Designing a nanobody against a bacterial DUF3253 domain-containing protein

The target is a bacterial DUF3253 domain-containing protein: MKPSRRQIERTLLALAAERGSDKTFCPSEAARRLAPHAWRECMPQIRGAAIRLVAAGKLRCAQRGREVDPTDARGPLRFSIPLP

The starting nanobody, numbered sequentially rather than by an antibody scheme: QVQLQESGGGLVQAGGSLRLSCAASGSISDIFLDGWYRQAPGKQREFVAISLVGIINYAGSVKGRFTISRDNAKNTVYLQMNSLEPEDTAVYYCNVLAGLDMYWGQGTQVTVSA

The two are predicted to dock like this:
Amino acid sequence: MKPSRRQIERTLLALAAERGSDKTFCPSEAARRLAPHAWRECMPQIRGAAIRLVAAGKLRCAQRGREVDPTDARGPLRFSIPLP
Amino acid sequence: QVQLQESGGGLVQAGGSLRLSCAASGSISDIFLDGWYRQAPGKQREFVAISLVGIINYAGSVKGRFTISRDNAKNTVYLQMNSLEPEDTAVYYCNVLAGLDMYWGQGTQVTVSA
């Protein structure tokens, strides 16, 4: 069963909450939580939802400790709760 | 505007019990996650218990001893802590996710003496 957009958004926000402001998570962690046996197939939807949450100011995206625009970055991305 | 207020912390001897409460001031709707987290001195904040639309997970170190629950009529989240150990000493924070918004309390100190 494919996760809904709402389920994906809630999972991403739950991971952000679990990690707090000084830890990050990668999109595959959300995918594995939502679809442990098919997580690779969910990666495009998970990434898209994370990017939309960054644009809405609900997540922060970083690469190698630097904040990046996730639409322009190549390679592994990390997400976290935005700082106040 | 919503504010979360924890209560029920304090000093207790090892083996004892405490019940933490987290009351919301103001209106909150569309709640999908309740959480309890803790931060011991010199350590990072760690998750303790999470209820995601009724699916509950606990940190391994507290499983079987702690119970998260919610009273919707009182808009209050609880953490029942049994068989407390000195390693449970920390500031405990409640967390609520509603819609796309994340709310945190100010924290309540729990101290477990040997």
């Amino acid at each position: 069963m494919k996760p809904s957009r709402r389920q994906i958004e809630r999972t991403l926000l739950a991971l952000a909450a679990e990690r707090g402001s000084d830890k990050t998570f990668c999109p595959s962690e959300a995918a594995r939580r939502l679809a442990p046996h098919a997580w690779r197939e969910c990666m495009p939807q998970i990434r898209g939802a994370a990017i939309r949450l960054v644009a809405a100011g609900k997540l922060r995206c970083a690469q190698r400790g630097r904040e990046v625009d996730p639409t322009d970055a190549r390679g592994p991305l990390r997400f976290s709760i935005p700082l106040p | 505007q919503v504010q979360l207020q924890e209560s029920g912390g304090g000093l207790v001897q090892a083996g004892g019990s405490l019940r933490l409460s987290c009351a919301a001031s103001g209106s909150i709707s569309d709640i999908f996650l309740d959480g309890w987290y803790r931060q011991a001195p010199g350590k990072q904040r760690e998750f303790v218990a999470i209820s995601l639309v009724g699916i509950i997970n606990y940190a391994g170190s507290v499983k079987g001893r702690f119970t998260i629950s919610r009273d919707n009529a009182k808009n209050t989240v609880y953490l029942q802590m049994n068989s407390l150990e000195p390693e449970d000493t920390a500031v405990y924070y409640c967390n609520v996710l509603a819609g796309l918004d994340m709310y945190w309390g100010q924290g309540t100190q729990v101290t477990v003496s040997a």

Every structure and binding outcome here is a computed prediction, not a measurement.

If we introduce F32Q into the nanobody, the prediction is looser binding. In CDR1, F32 rests against target R10 and L13, whereas the glutamine variant cannot be placed with confidence. A polar amide probably covers this patch less well than an aromatic ring. The starting design remains our baseline.

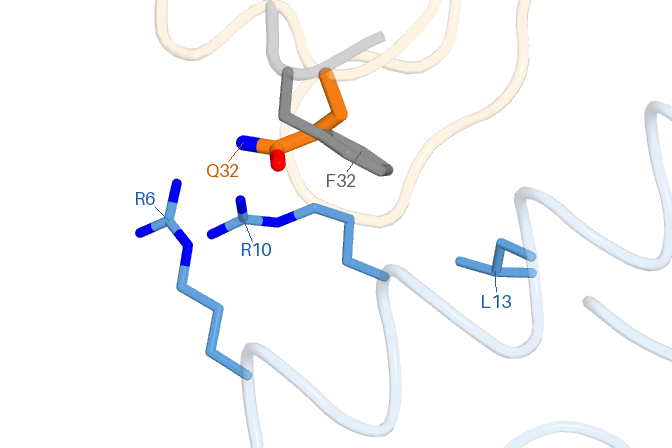
F32Q beside target R6, R10 and L13, with the old side chain gray, the new one orange and target residues blue. The close-ups each come from a single predicted structure, whose polar contacts are dashed; the text counts only contacts that most of the models share.

G99H/L100K in CDR3 is a probable impairment. Binder G99 only grazes target L13, but L100 lies against L13, L53 and K58, and the variant has no reliable pose. A lysine may be unwelcome among leucines and beside another lysine, though we cannot separate its effect from the histidine's.

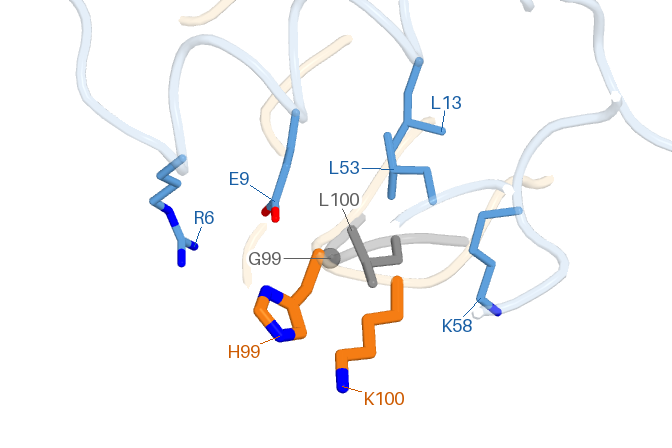
G99H/L100K laid onto the earlier design's pose, with target R6, E9, L13, L53 and K58.

The M102L variant is predicted to bind less tightly than the baseline. In CDR3, M102 contacts target A17 and I81. Leucine is also hydrophobic, but its variant's pose is too uncertain to explain the loss.

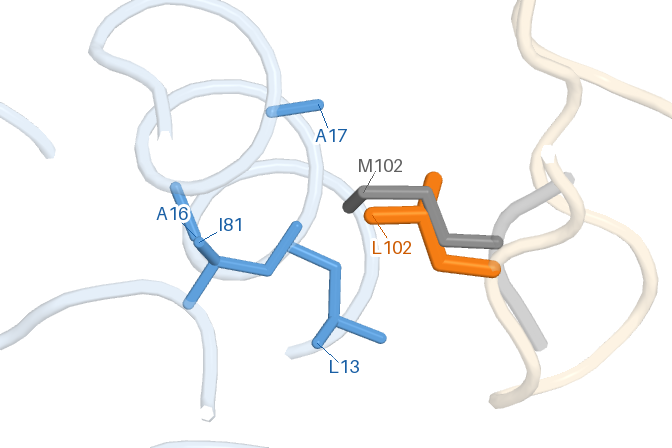
M102L with target L13, A16, A17 and I81.

If we introduce V53D in CDR2, we can expect tighter binding. The valine hardly reaches target R10, while aspartate forms a salt bridge with it, a likely source of the gain. Binder L97 also picks up contact with target A14. This variant becomes the baseline.

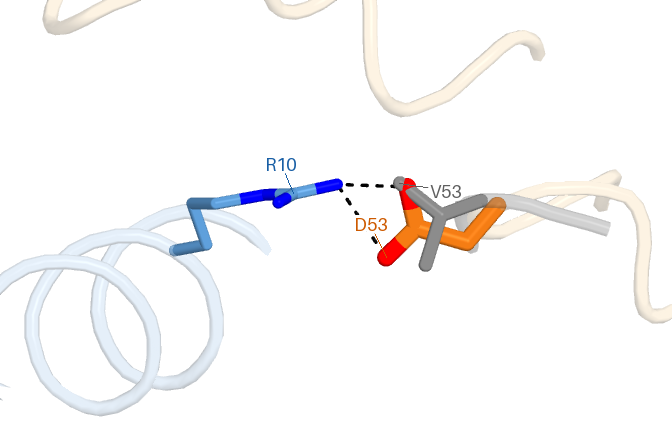
V53D with target R10.

F32W/N57K/M102R is a probable improvement. The larger W32 spans target R10 and L13, where the baseline's F32 reaches only R10. In CDR2, N57 has no stable partner, but K57 forms a salt bridge with target E18, despite the positive target R33 nearby. R102 keeps the methionine's contact with target I81 and gives up L13 and A17.

The nanobody also shifts. Among other changes, framework Y37 gains a hydrogen bond to the backbone of target A17, and binder D30 loses its salt bridge to target R6. This variant alone cannot apportion the credit, and all three substitutions carry forward.

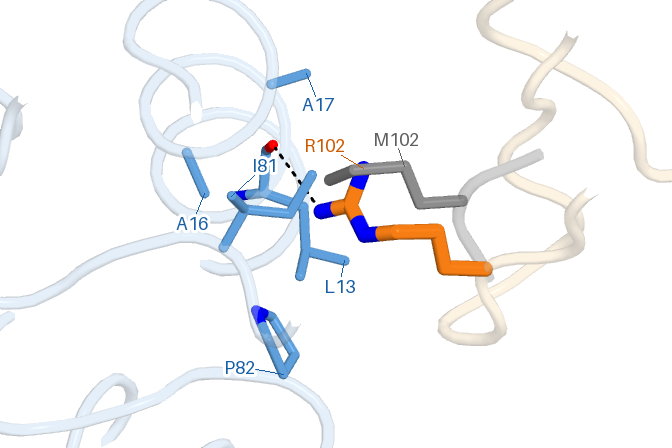
M102R with target L13, A16, A17, I81 and P82.

The L100T variant is predicted to bind about as tightly as the baseline. Threonine retains the leucine's contacts with target E9, L13, L53 and K58 and adds a hydrogen bond to K58, perhaps offsetting its smaller hydrophobic surface. L100 stays in the baseline.

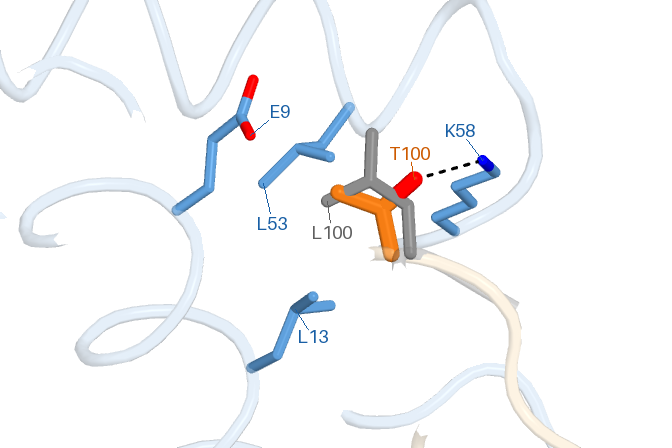
L100T with target E9, L13, L53 and K58.

If we introduce L97W in CDR3, modelled binding becomes far looser. Tryptophan touches target L13, as leucine does, and also reaches I81. However, binder L33 loses target A17, binder Y37 loses I81, and binder R45 loses a backbone hydrogen bond to S21. The bulky ring seems to gain its contact at the expense of the surrounding fit.

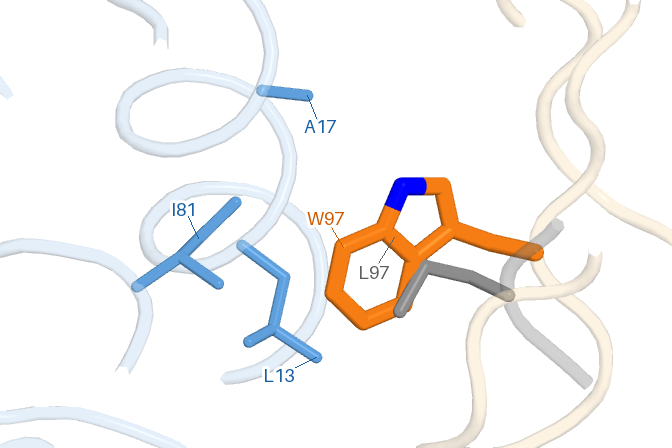
L97W with target L13, A17 and I81.

The reversion W32F is a probable impairment, and a large one. Phenylalanine holds on to target R10 but lets go of L13. This isolates one part of the earlier triple substitution and suggests that the broad indole matters because it covers both residues.

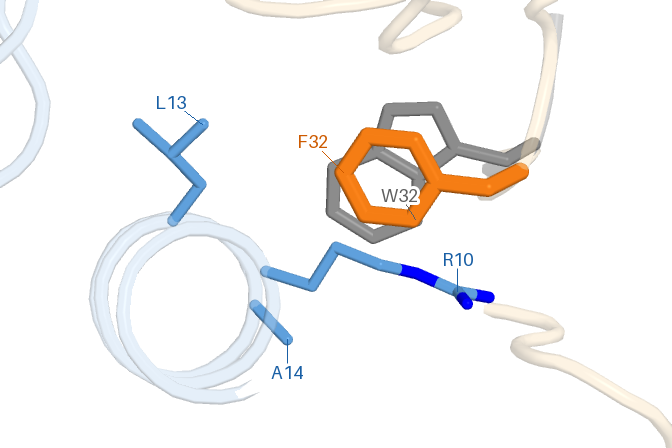
W32F with target R10, L13 and A14.

The L100I/R102N variant is expected to bind less tightly than the baseline. Isoleucine keeps the leucine's partners, but the short N102 scarcely reaches target I81, which arginine lies against. Framework Y37 and R45 lose contacts too. Poorer coverage around target I81 is a plausible cause, though either substitution could contribute.

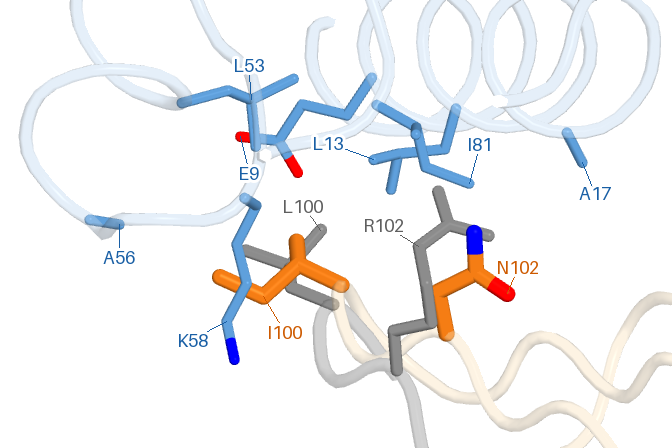
L100I/R102N with target E9, L13, L53, K58 and I81.

If we introduce I50V/R102G, the prediction is looser binding. In CDR2, valine preserves the isoleucine's contact with target E18, while G102 has no side chain to replace arginine against target I81. The contacts point toward the glycine, but the pair does not establish that. Neither substitution is kept.

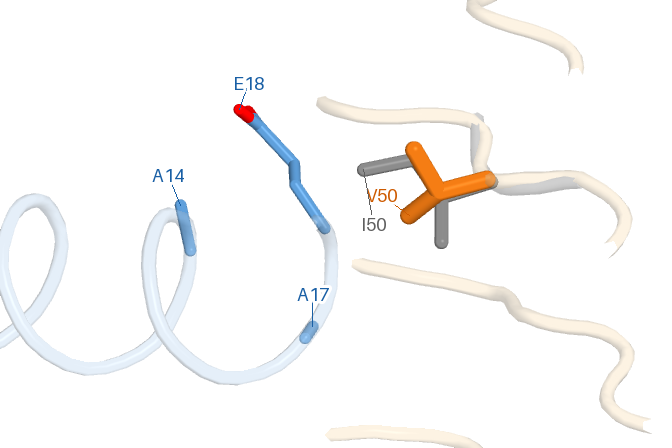
I50V with target A14, A17 and E18.

I50Y is a probable impairment. Tyrosine keeps the contact with target E18, adds a hydrogen bond to it and extends to A14. These extra contacts do not explain the result, a reminder that touching more of the target need not help.

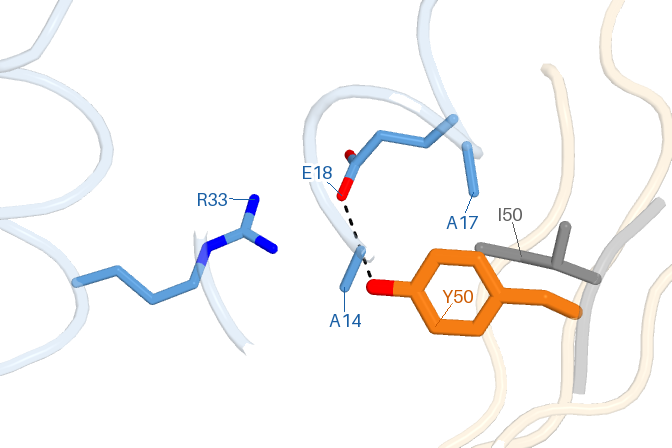
I50Y with target A14, A17, E18 and R33.

The L52Y variant is predicted to bind more tightly than the baseline. This CDR2 leucine only brushes target R10 and A14, whereas tyrosine settles on A14 and hydrogen-bonds to target R33. A ring tipped with a hydroxyl appears to suit a small nonpolar surface with a polar neighbour. Y52 joins the baseline.

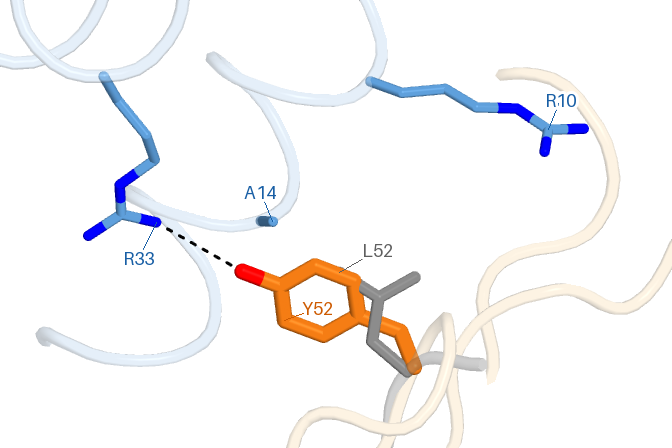
L52Y with target R10, A14 and R33.

If we introduce L100T/R102L, computed binding tightens. In this baseline L100 no longer touches target K58, and threonine restores that contact with a hydrogen bond. L102 takes over from arginine on target I81, a natural hydrophobic pairing. Binder Y37 trades its contact with I81 for packing and a backbone hydrogen bond at target G20. Since L100T alone was neutral, L102 may be responsible, but the background has changed in between. Both carry forward.

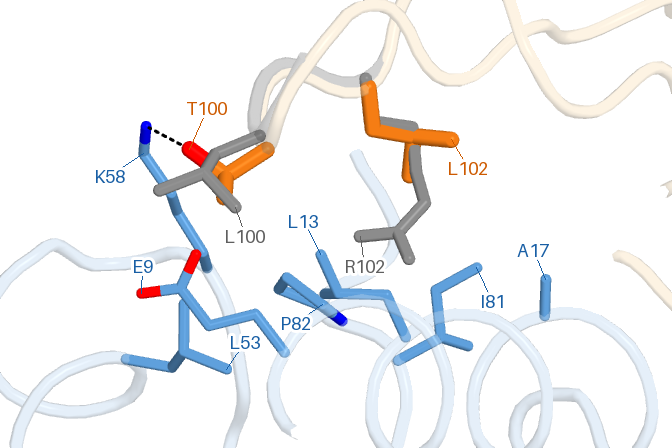
L100T/R102L with target E9, L13, L53, K58 and I81.

K57Y is a probable impairment of large size. Tyrosine still lies against target E18 but cannot form the lysine's salt bridge, and binder T100 loses its hold on target K58. Pairing with E18 seems to be worth much more than relieving any repulsion from target R33.

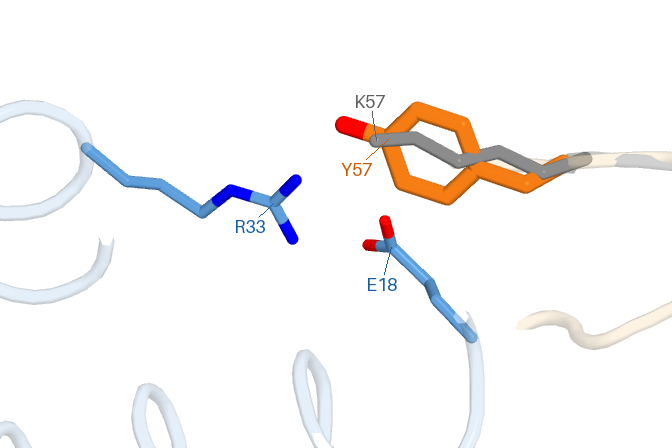
K57Y with target E18 and R33.

The D101T variant is expected to bind about as tightly as the baseline. In CDR3, a salt bridge to target K58 becomes a hydrogen bond, so a neutral polar partner may be enough for this lysine. We retain D101.

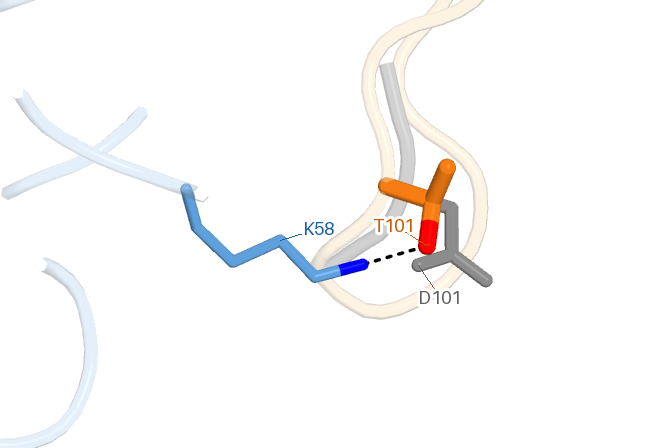
D101T with target K58.

If we introduce L102G, we can expect looser binding. The leucine's contact with target I81 disappears, and although binder Y37 now reaches I81, it loses target G20. This single substitution supports the idea that position 102 needs a side chain to cover I81.

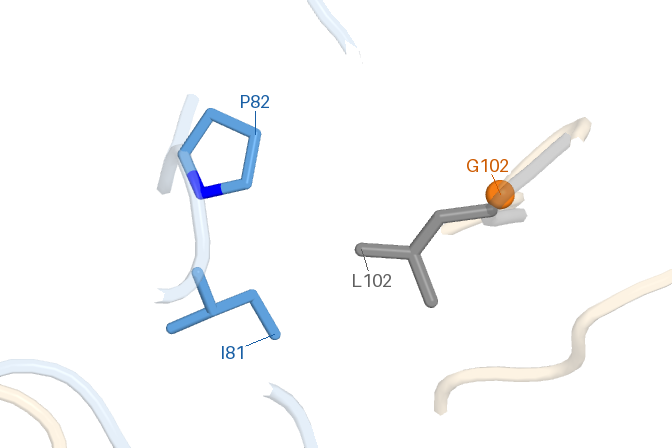
L102G with target I81 and P82.

I50V on its own is a probable improvement. Valine stays on target E18 and gives up A17, while binder Y52 gains a hydrogen bond to E18 and binder Y37 moves its packing from target A17 to I81. The smaller side chain may let its neighbours settle. The earlier loss with I50V/R102G now looks more attributable to the glycine, although the baselines differ. V50 is kept.

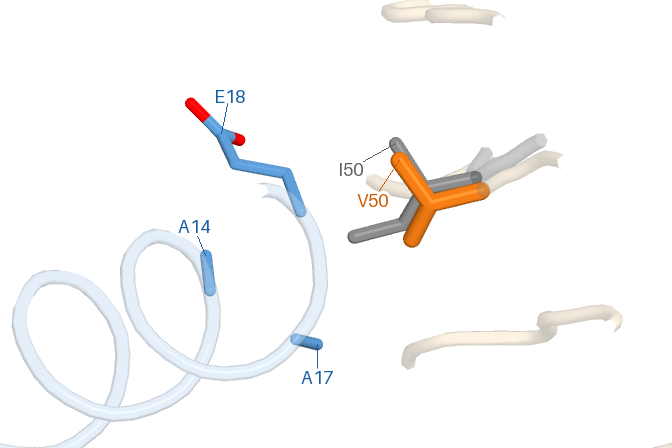
I50V with target A14, A17 and E18.

The L33F/T100A variant is predicted to bind far less tightly than the baseline. In CDR1, phenylalanine contacts target A14 and A17, just as leucine does. A100 still touches target K58 but loses the hydrogen bond, along with E9, L13 and L53. The nanobody shifts and sheds framework contacts, even as binder D53 regains a salt bridge to target R10. Added bulk at 33, lost coverage at 100, or both could be the cause.

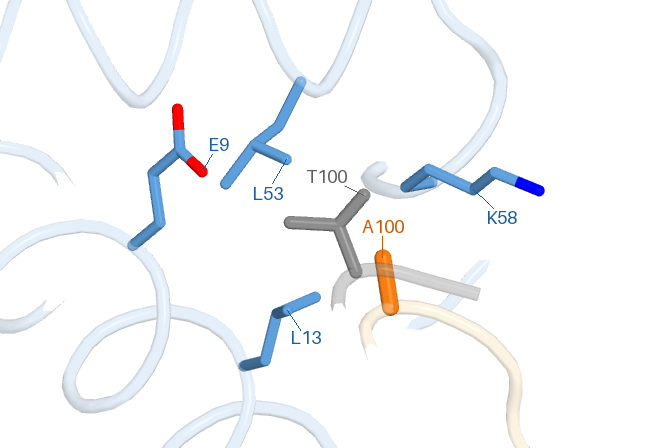
T100A with target E9, L13, L53 and K58.

If we introduce L97P, modelled binding is far looser. Proline loses the leucine's contact with target L13, and binder Y37 parts from target G20 and L83. Besides removing hydrophobic contact, proline's constrained backbone may distort CDR3.

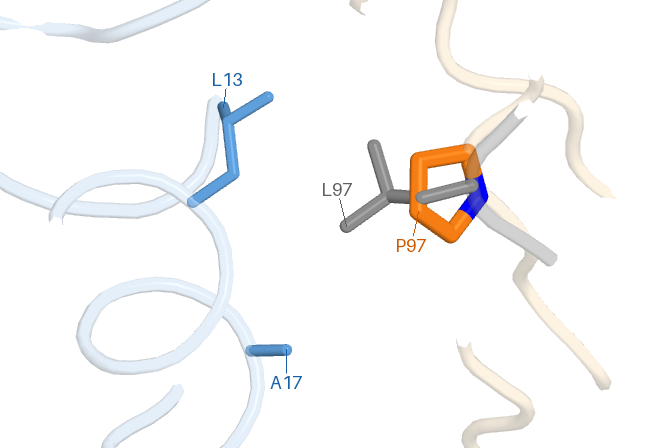
L97P with target L13 and A17.

The best design carries F32W/I50V/L52Y/V53D/N57K/L100T/M102L. Its interface is modelled with confidence, and it is predicted to bind far better than the start: QVQLQESGGGLVQAGGSLRLSCAASGSISDIWLDGWYRQAPGKQREFVAVSYDGIIKYAGSVKGRFTISRDNAKNTVYLQMNSLEPEDTAVYYCNVLAGTDLYWGQGTQVTVSA

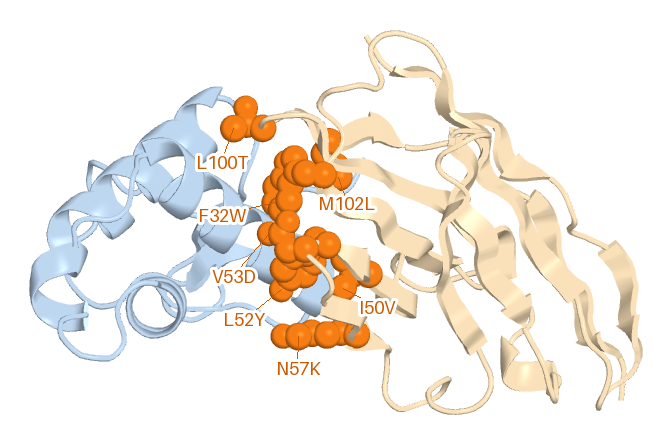
The final complex, with the target pale blue, the binder pale orange and side chains that differ from the start as orange spheres.

The predictions favor a binder that covers the target's helix from E9 to E18 with well-fitted side chains. Around target L13, that means tryptophan at binder position 32, leucine at 97 and threonine at 100, where leucine also serves. Around target E18, it means a positive lysine at 57, a hydrogen-bonding tyrosine at 52 and a compact valine at 50. Aspartate at 53 helps when introduced, though its salt bridge to target R10 is absent from the final model.

Beyond that helix, the predictions favor an acidic or polar residue at binder position 101 for target K58, and a side chain such as leucine at 102 for target I81, although leucine there fares worse than methionine in the starting design. Framework Y37, R45 and W104 complete the interface on the target's loops. The changes to avoid are a smaller residue at 32, tryptophan or proline at 97, tyrosine at 50, loss of the charge at 57 and glycine at 102.